The target is a STAS/SEC14 domain-containing protein from Nitriliruptor sp., possibly a single domain of it.

Target sequence: MEGTSMMRRLEKSHDKVIGYSLSGEVTDDEYTQLASELRDEIAKHDAIRVLFRLSDLKLSSFFTALDERLSFLRENRDDVERVAVVTDDTATQLLSKAAQAGPVELQTFSSDDESKAWAWLE

Starting nanobody, numbered sequentially along the chain: QVQLQESGGGLVQAGSSLRLACAATGSISSLALLGWYRQAPGKQRGMVAIILGRTYPIYADSVKGRFTISRDNAKNTVYLQMNSLKPEDTATYYCHAVKLIETPGRNDVEEYWGQGTQVTVSS

Modelled complex:
Amino acid sequence: MEGTSMMRRLEKSHDKVIGYSLSGEVTDDEYTQLASELRDEIAKHDAIRVLFRLSDLKLSSFFTALDERLSFLRENRDDVERVAVVTDDTATQLLSKAAQAGPVELQTFSSDDESKAWAWLE
Amino acid sequence: QVQLQESGGGLVQAGSSLRLACAATGSISSLALLGWYRQAPGKQRGMVAIILGRTYPIYADSVKGRFTISRDNAKNTVYLQMNSLKPEDTATYYCHAVKLIETPGRNDVEEYWGQGTQVTVSS
Repeated sequence: MEGTSMMRRLEKSHDKVIGYSLSGEVTDDEYTQLASELRDEIAKHDAIRVLFRLSDLKLSSFFTALDERLSFLRENRDDVERVAVVTDDTATQLLSKAAQAGPVELQTFSSDDESKAWAWLE
Repeated sequence: QVQLQESGGGLVQAGSSLRLACAATGSISSLALLGWYRQAPGKQRGMVAIILGRTYPIYADSVKGRFTISRDNAKNTVYLQMNSLKPEDTATYYCHAVKLIETPGRNDVEEYWGQGTQVTVSS
């Protein structure tokens, strides 16, 4: 991973509470790596709670992988207890809020409220 | 630009079924969200069933197990199969679509709504 896109595990991650930062143009390989890491954490902790910090994310690549990401959440709904999505972007806020009505307990936070997102996952 | 037109509404008895269709101009395969909302008199418009992305359905709790959403990309149409209808399902049903728009420096959306089709369920 070089240049303008980045998937990065967040330093506040601990135990079953795991955070990631996603920015720019996240590649198919990075989405695959994210899914692999989440499966490893599920195997390690039996259930996880995840924070996604989205900033300046290119939605064309996000939309291409959207079905795969949503299928992951649906397939692992019993093992993913909570998902916090931290974003200021109108498109990702709308999609995230729509996903709140889905089978996984999910909440959307602005970047100013990220500390509340971490607290909600504890 | 997407235009949406609903059909299939009507007056039916409780326990009956209806199938709503929403025909779209242009391809629906690239829409980020596509589905159905409803509004009864004096109430706010609320989600009934949507498909997020291409294949991820989400249902309101009040309709789970009774309603099924589906899409036919070849016909640019989304359907709502409504079974075991109840008087509480009486509402105007609106087709809704969201297209993602990438603009320099930000990501935005364009939202589209149909004119609505009336569903009335008598007891």

All structures and outcomes here come from computed predictions, and no affinity was measured.

## Candidate 1: positions 52, 55, 56 and 100

The nanobody received isoleucine in place of Leu52, valine in place of Thr55, and glutamine in place of both Tyr56 and Leu100. Together these were predicted to impair binding severely. No reliable complex emerged. Originally, Leu52 and Tyr56 in CDR2 had shared the target's Leu70, Thr55 had hydrogen-bonded through its backbone to target Asp67, and Leu100 in CDR3 had rested on target Leu59, Phe63 and Leu95. Polar glutamine may have suited that greasy patch poorly, but no mutation could be blamed alone.

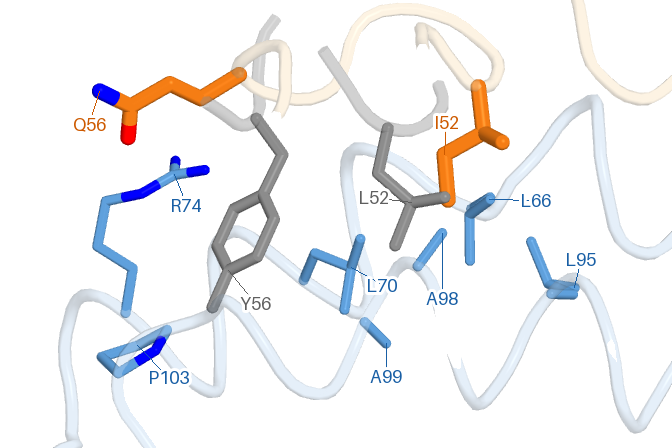
Isoleucine at 52 and glutamine at 56 with target Leu70, Arg74 and Ala99, showing old side chains in gray, new ones in orange and target residues in blue. The close-ups each come from a single predicted structure, whose polar contacts are dashed; the text goes by what most predictions agree on, which may be fewer bonds.

## Candidate 2: positions 52, 56, 57 and 108

This variant had methionine in place of Leu52, isoleucine in place of Tyr56, tyrosine in place of Pro57 and tryptophan in place of Asp108. It was predicted to be a far worse binder than the best design so far, and its placement was uncertain. Pro57 and Asp108 had only grazed the target, whereas Tyr56 had lain against target Leu70, Arg74 and Pro103. Altered packing or the loss of proline's rigidity might have unsettled CDR2.

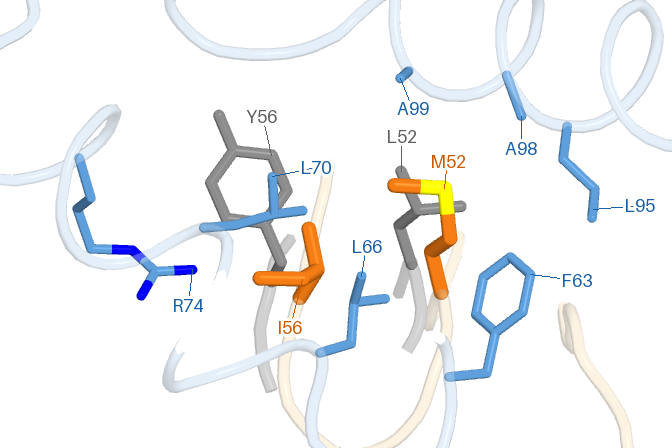
Methionine at 52 and isoleucine at 56 with target Leu70, Arg74 and Ala99.

## Candidate 3: positions 52 and 59

Lysine in place of Leu52, with arginine in place of Tyr59, was expected to be very detrimental to binding. The model could not settle on a complex. Tyr59 had hardly reached target Ala101, but Leu52 had sat against target Leu70 and Ala99, nonpolar neighbours that would offer a charge little compensation for leaving water.

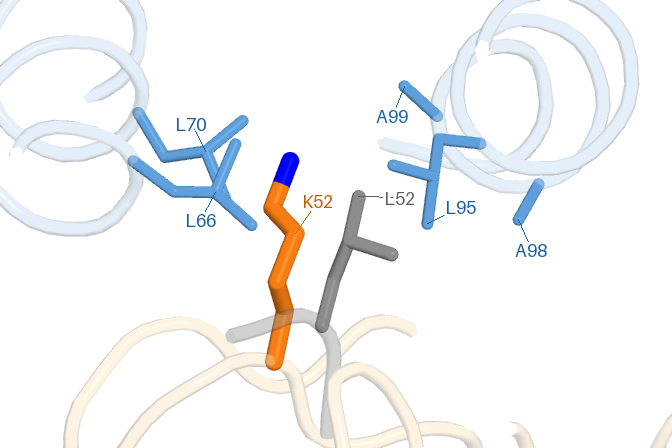
Lysine at 52, overlaid on the earlier design's pose, with target Leu70, Ala98 and Ala99.

## Candidate 4: positions 30 and 59

Lysine in place of Ser30, with leucine in place of Tyr59, made little difference to predicted binding. Before and after, position 30 in CDR1 only brushed target Phe63, and position 59 target Ala101. Such rim positions often tolerate changes. The starting design was retained.

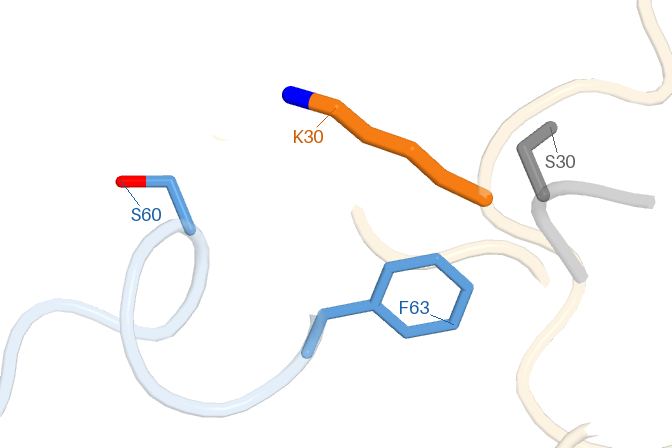
Lysine in place of Ser30 with target Ser60 and Phe63.

## Candidate 5: positions 58 and 100

With leucine in place of Ile58 and phenylalanine in place of Leu100, the variant was modelled as about as good a binder as the best design so far. Phe100 kept target Leu59, Phe63 and Leu95 and added Ala91, while Leu58 kept target Ala101 but lost Ala99 and Gly102. Gains and losses may have cancelled, and neither mutation was kept.

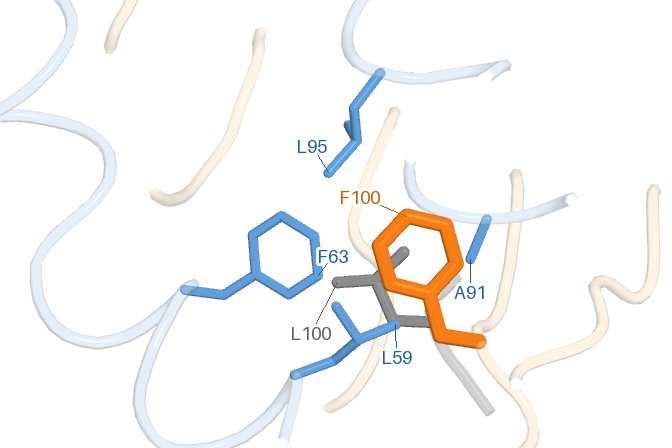
Phenylalanine in place of Leu100 with target Leu59, Phe63, Ala91 and Leu95.

## Candidate 6: positions 56 and 100

Serine in place of Tyr56, with valine in place of Leu100, was expected to be detrimental to binding. Both smaller side chains withdrew: Ser56 only skimmed target Asp67, and Val100 target Leu59 and Leu95. The nanobody's Leu52 also left target Leu70. A new salt bridge from its Arg54 to target Glu68 apparently did not make up for the lost packing.

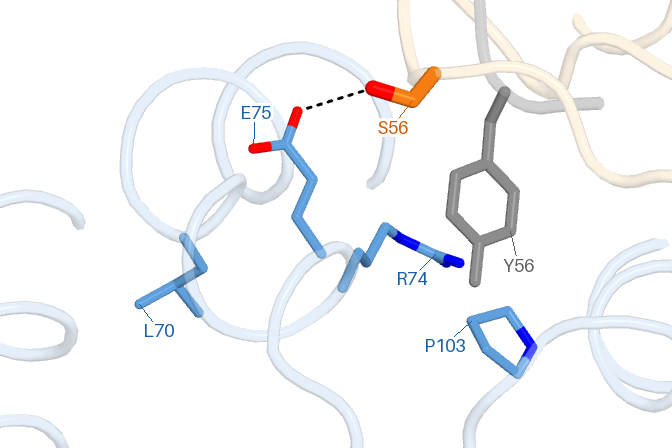
Serine in place of Tyr56 with target Leu70, Arg74 and Pro103.

## Candidate 7: positions 31, 53, 54 and 56

Lysine in place of Leu31, isoleucine in place of Gly53, valine in place of Arg54 and leucine in place of Tyr56 were computed to impair binding greatly. No dependable pose was found. Gly53 had lightly touched target Phe63, Leu66 and Asp67, and the backbone of Arg54 had hydrogen-bonded to that aspartate. Consecutive beta-branched residues may have strained this turn, though the cause remained unresolved.

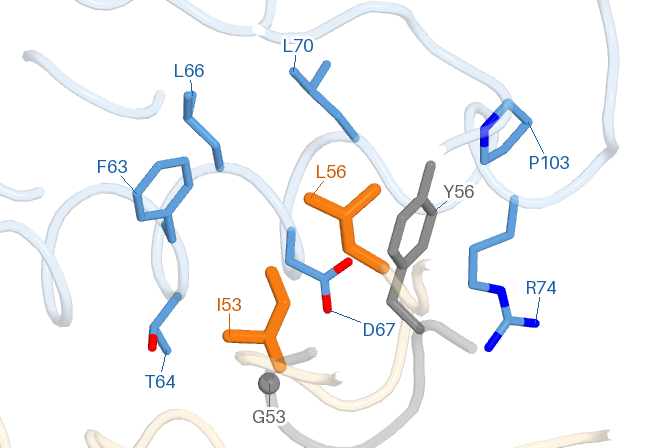
Isoleucine at 53 and leucine at 56 with target Phe63, Asp67, Leu70 and Arg74.

## Candidate 8: positions 31, 56 and 100

This variant carried phenylalanine in place of Leu31, asparagine in place of Tyr56 and valine in place of Leu100. It was predicted to be a better binder than the best design so far. Asn56 kept the contact with target Leu70 and hydrogen-bonded to Arg74, a natural partner for an amide oxygen. Val100 lay against target Leu59, Phe62 and Ala91, while Phe31, like the leucine, scarcely met Phe63. Candidate 6 also had Val100, so its poorer showing traced to position 56, position 31 or both. All three mutations were carried forward.

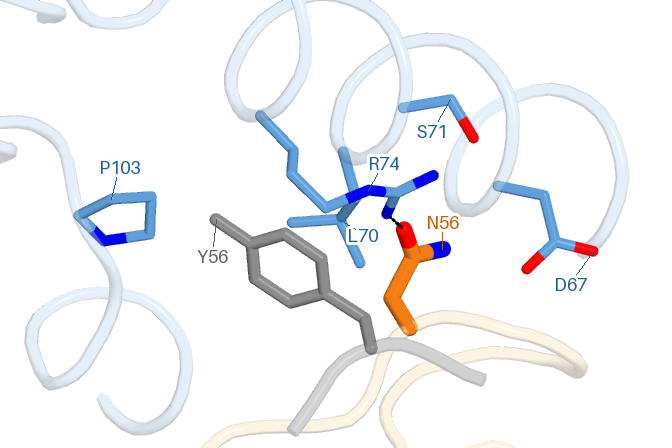
Asparagine in place of Tyr56 with target Asp67, Leu70 and Arg74.

## Candidate 9: positions 54, 55, 108 and 111

Proline in place of Arg54, tyrosine in place of both Thr55 and Glu111, and glutamate in place of Asp108 were expected to be highly detrimental to binding. The interface could not be modelled with confidence. Arg54 had held target Asp67 by a salt bridge and a backbone hydrogen bond, and proline, lacking both charge and an amide hydrogen, could supply neither. The packing of Asp108 on target Thr90 and of Glu111 on target Leu94 may also have suffered.

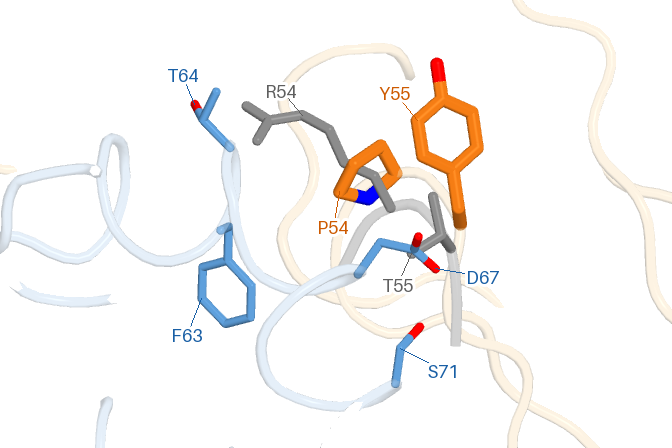
Proline at 54 and tyrosine at 55 with target Phe63, Thr64 and Asp67.

## Candidate 10: positions 54, 58 and 59

Histidine in place of Arg54, leucine in place of Ile58 and phenylalanine in place of Tyr59 left predicted binding much as it was. His54 lost the salt bridge to target Asp67 but kept the backbone hydrogen bond and the packing on Phe63, suggesting that the charge was dispensable. Leu58 loosened from target Ala101 and Gly102, and Phe59 made no lasting contact. Candidate 8 remained the best design so far.

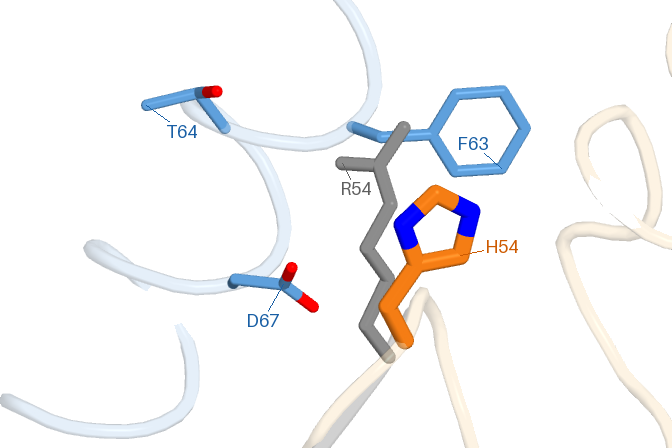
Histidine in place of Arg54 with target Phe63, Thr64 and Asp67.

## Candidate 11: positions 32 and 107

With valine in place of Ala32 and glutamine in place of Asn107, the variant was computed to be a worse binder than the best design so far. Val32 met the same target residues as alanine, Phe63 and Leu95. The longer Gln107 reached target Lys58 and Leu59 but lost the backbone hydrogen bonds to Asp89, Thr90 and Ala91, which may have anchored CDR3.

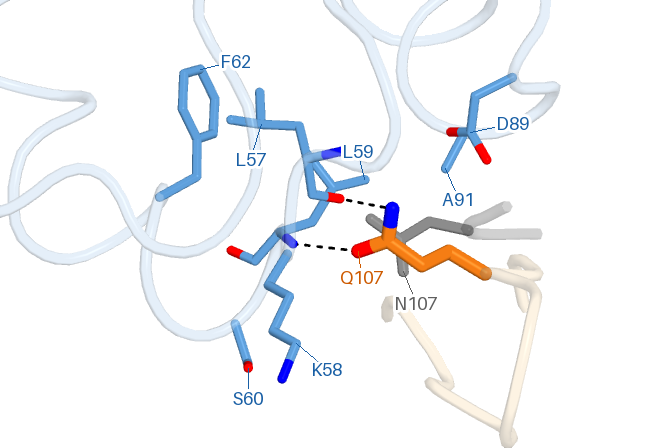
Glutamine in place of Asn107 with target Leu57, Leu59, Asp89 and Ala91.

## Candidate 12: positions 52 and 53

Tyrosine in place of both Leu52 and Gly53 was expected to be beneficial for binding. The nanobody shifted on the target. Tyr52 left target Leu70, gained Phe63 and Leu95, and hydrogen-bonded to the backbone of Leu95 and Ala99. Tyr53 covered target Leu59, Ser60 and Phe63, where glycine had offered no side chain. The added aromatic packing seemed to outweigh Arg54's lost bonds to target Asp67, and both tyrosines were carried forward.

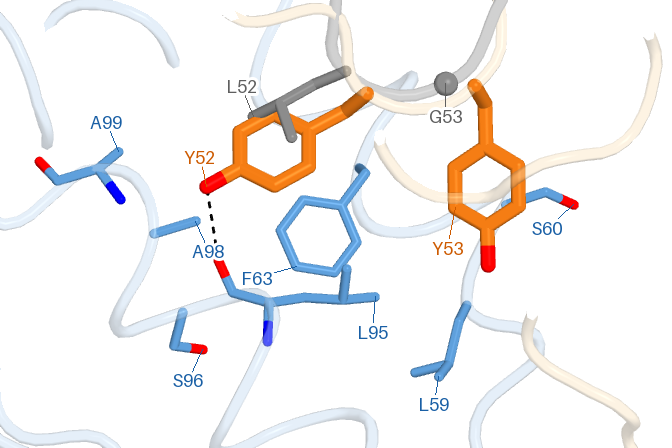
Tyrosines at 52 and 53, with the old binder overlaid on the new pose, near target Leu59, Phe63, Leu95 and Ala99.

## Candidate 13: positions 52, 54, 58 and 59

Leucine in place of both Tyr52 and Ile58, histidine in place of Arg54 and phenylalanine in place of Tyr59 were predicted to improve binding. Leu52 kept only target Ala99, which Leu58 also met, whereas Ile58 had faced target Arg74. Tyr53 extended onto target Leu95, and His54 and Phe59 made little or no contact. This became the best design so far. It differed from candidate 10 only by Tyr53, which isolated that residue as a source of predicted gain.

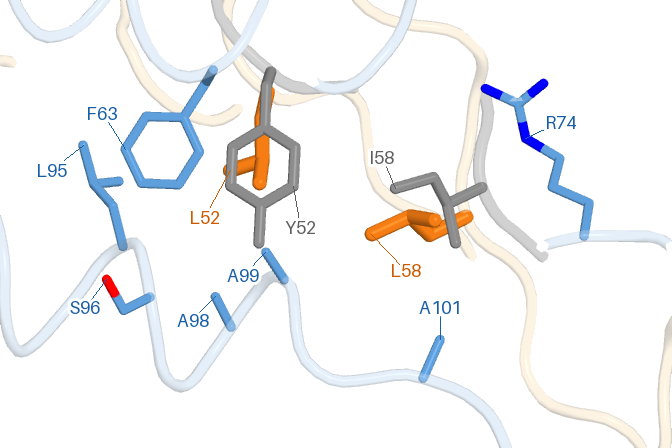
Leucines at 52 and 58 with target Arg74, Leu95 and Ala99.

## Candidate 14: positions 52 and 58

With asparagine in place of Leu52 and methionine in place of Leu58, the variant was predicted to be a much worse binder than the best design so far. It had no trustworthy pose. Both leucines had pressed on target Ala99, whose methyl group might have been poorly covered by a polar amide and a more flexible chain.

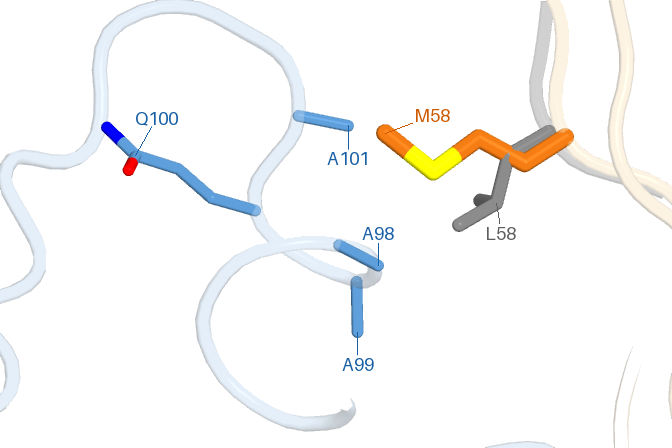
Methionine at 58, overlaid on the earlier design's pose, with target Ala98, Ala99 and Ala101.

## Candidate 15: positions 53, 59 and 103

Glycine in place of Tyr53, tyrosine in place of Phe59 and serine in place of Thr103 were expected to be strongly detrimental to binding. Positions 59 and 103 had no stable target contact before or after. Position 53 gave up its packing on target Leu59, Ser60, Phe63 and Leu95, the pose moved, and the nanobody's Thr55 stopped packing on Phe63 and Asp67. Removing the ring was the most plausible cause.

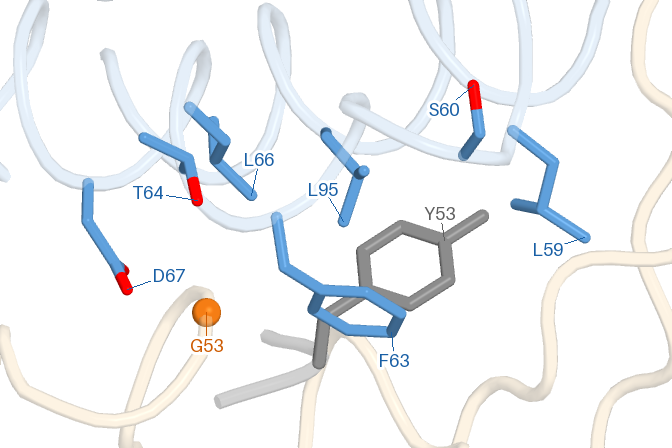
Glycine in place of Tyr53 with target Leu59, Ser60, Phe63 and Leu95.

## The resulting design

Candidate 13 was best overall, with a confidently modelled interface and far better predicted binding than the start. Its changes were Phe31, Tyr53, His54, Asn56, Leu58, Phe59 and Val100.

Final sequence: QVQLQESGGGLVQAGSSLRLACAATGSISSFALLGWYRQAPGKQRGMVAIILYHTNPLFADSVKGRFTISRDNAKNTVYLQMNSLKPEDTATYYCHAVKVIETPGRNDVEEYWGQGTQVTVSS

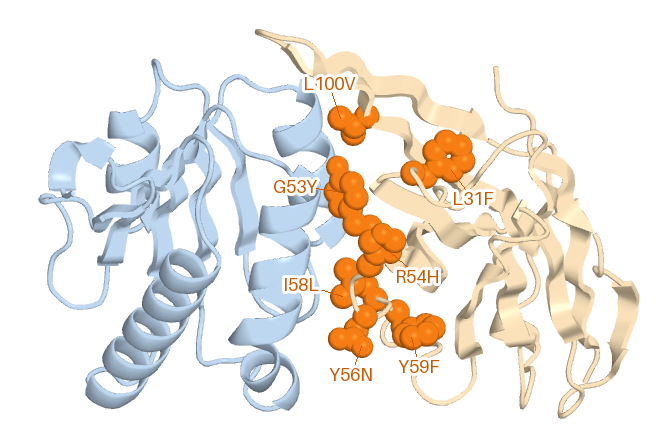
The final complex, with the target pale blue, the nanobody pale orange and the changed side chains as orange spheres.

The predictions favored covering the target's largely helical, nonpolar face, most clearly with tyrosine at nanobody position 53 against target Leu59, Ser60, Phe63 and Leu95. The best design also set leucines at 52 and 58 against target Ala99, and valines at 98, 100 and 109 against target Leu94 or Ala91. Short amides suited the polar edges, with Asn56 at target Asp67 and Arg74, and Asn107 at target Asp89. Nanobody positions 30 and 59 appeared more tolerant, and 54 did not need a charge.

With glycine at 53 disfavored, other choices to avoid were lysine or asparagine at 52, serine at 56, proline at 54, and glutamine at 100 or 107, although each of those was tested only alongside other mutations.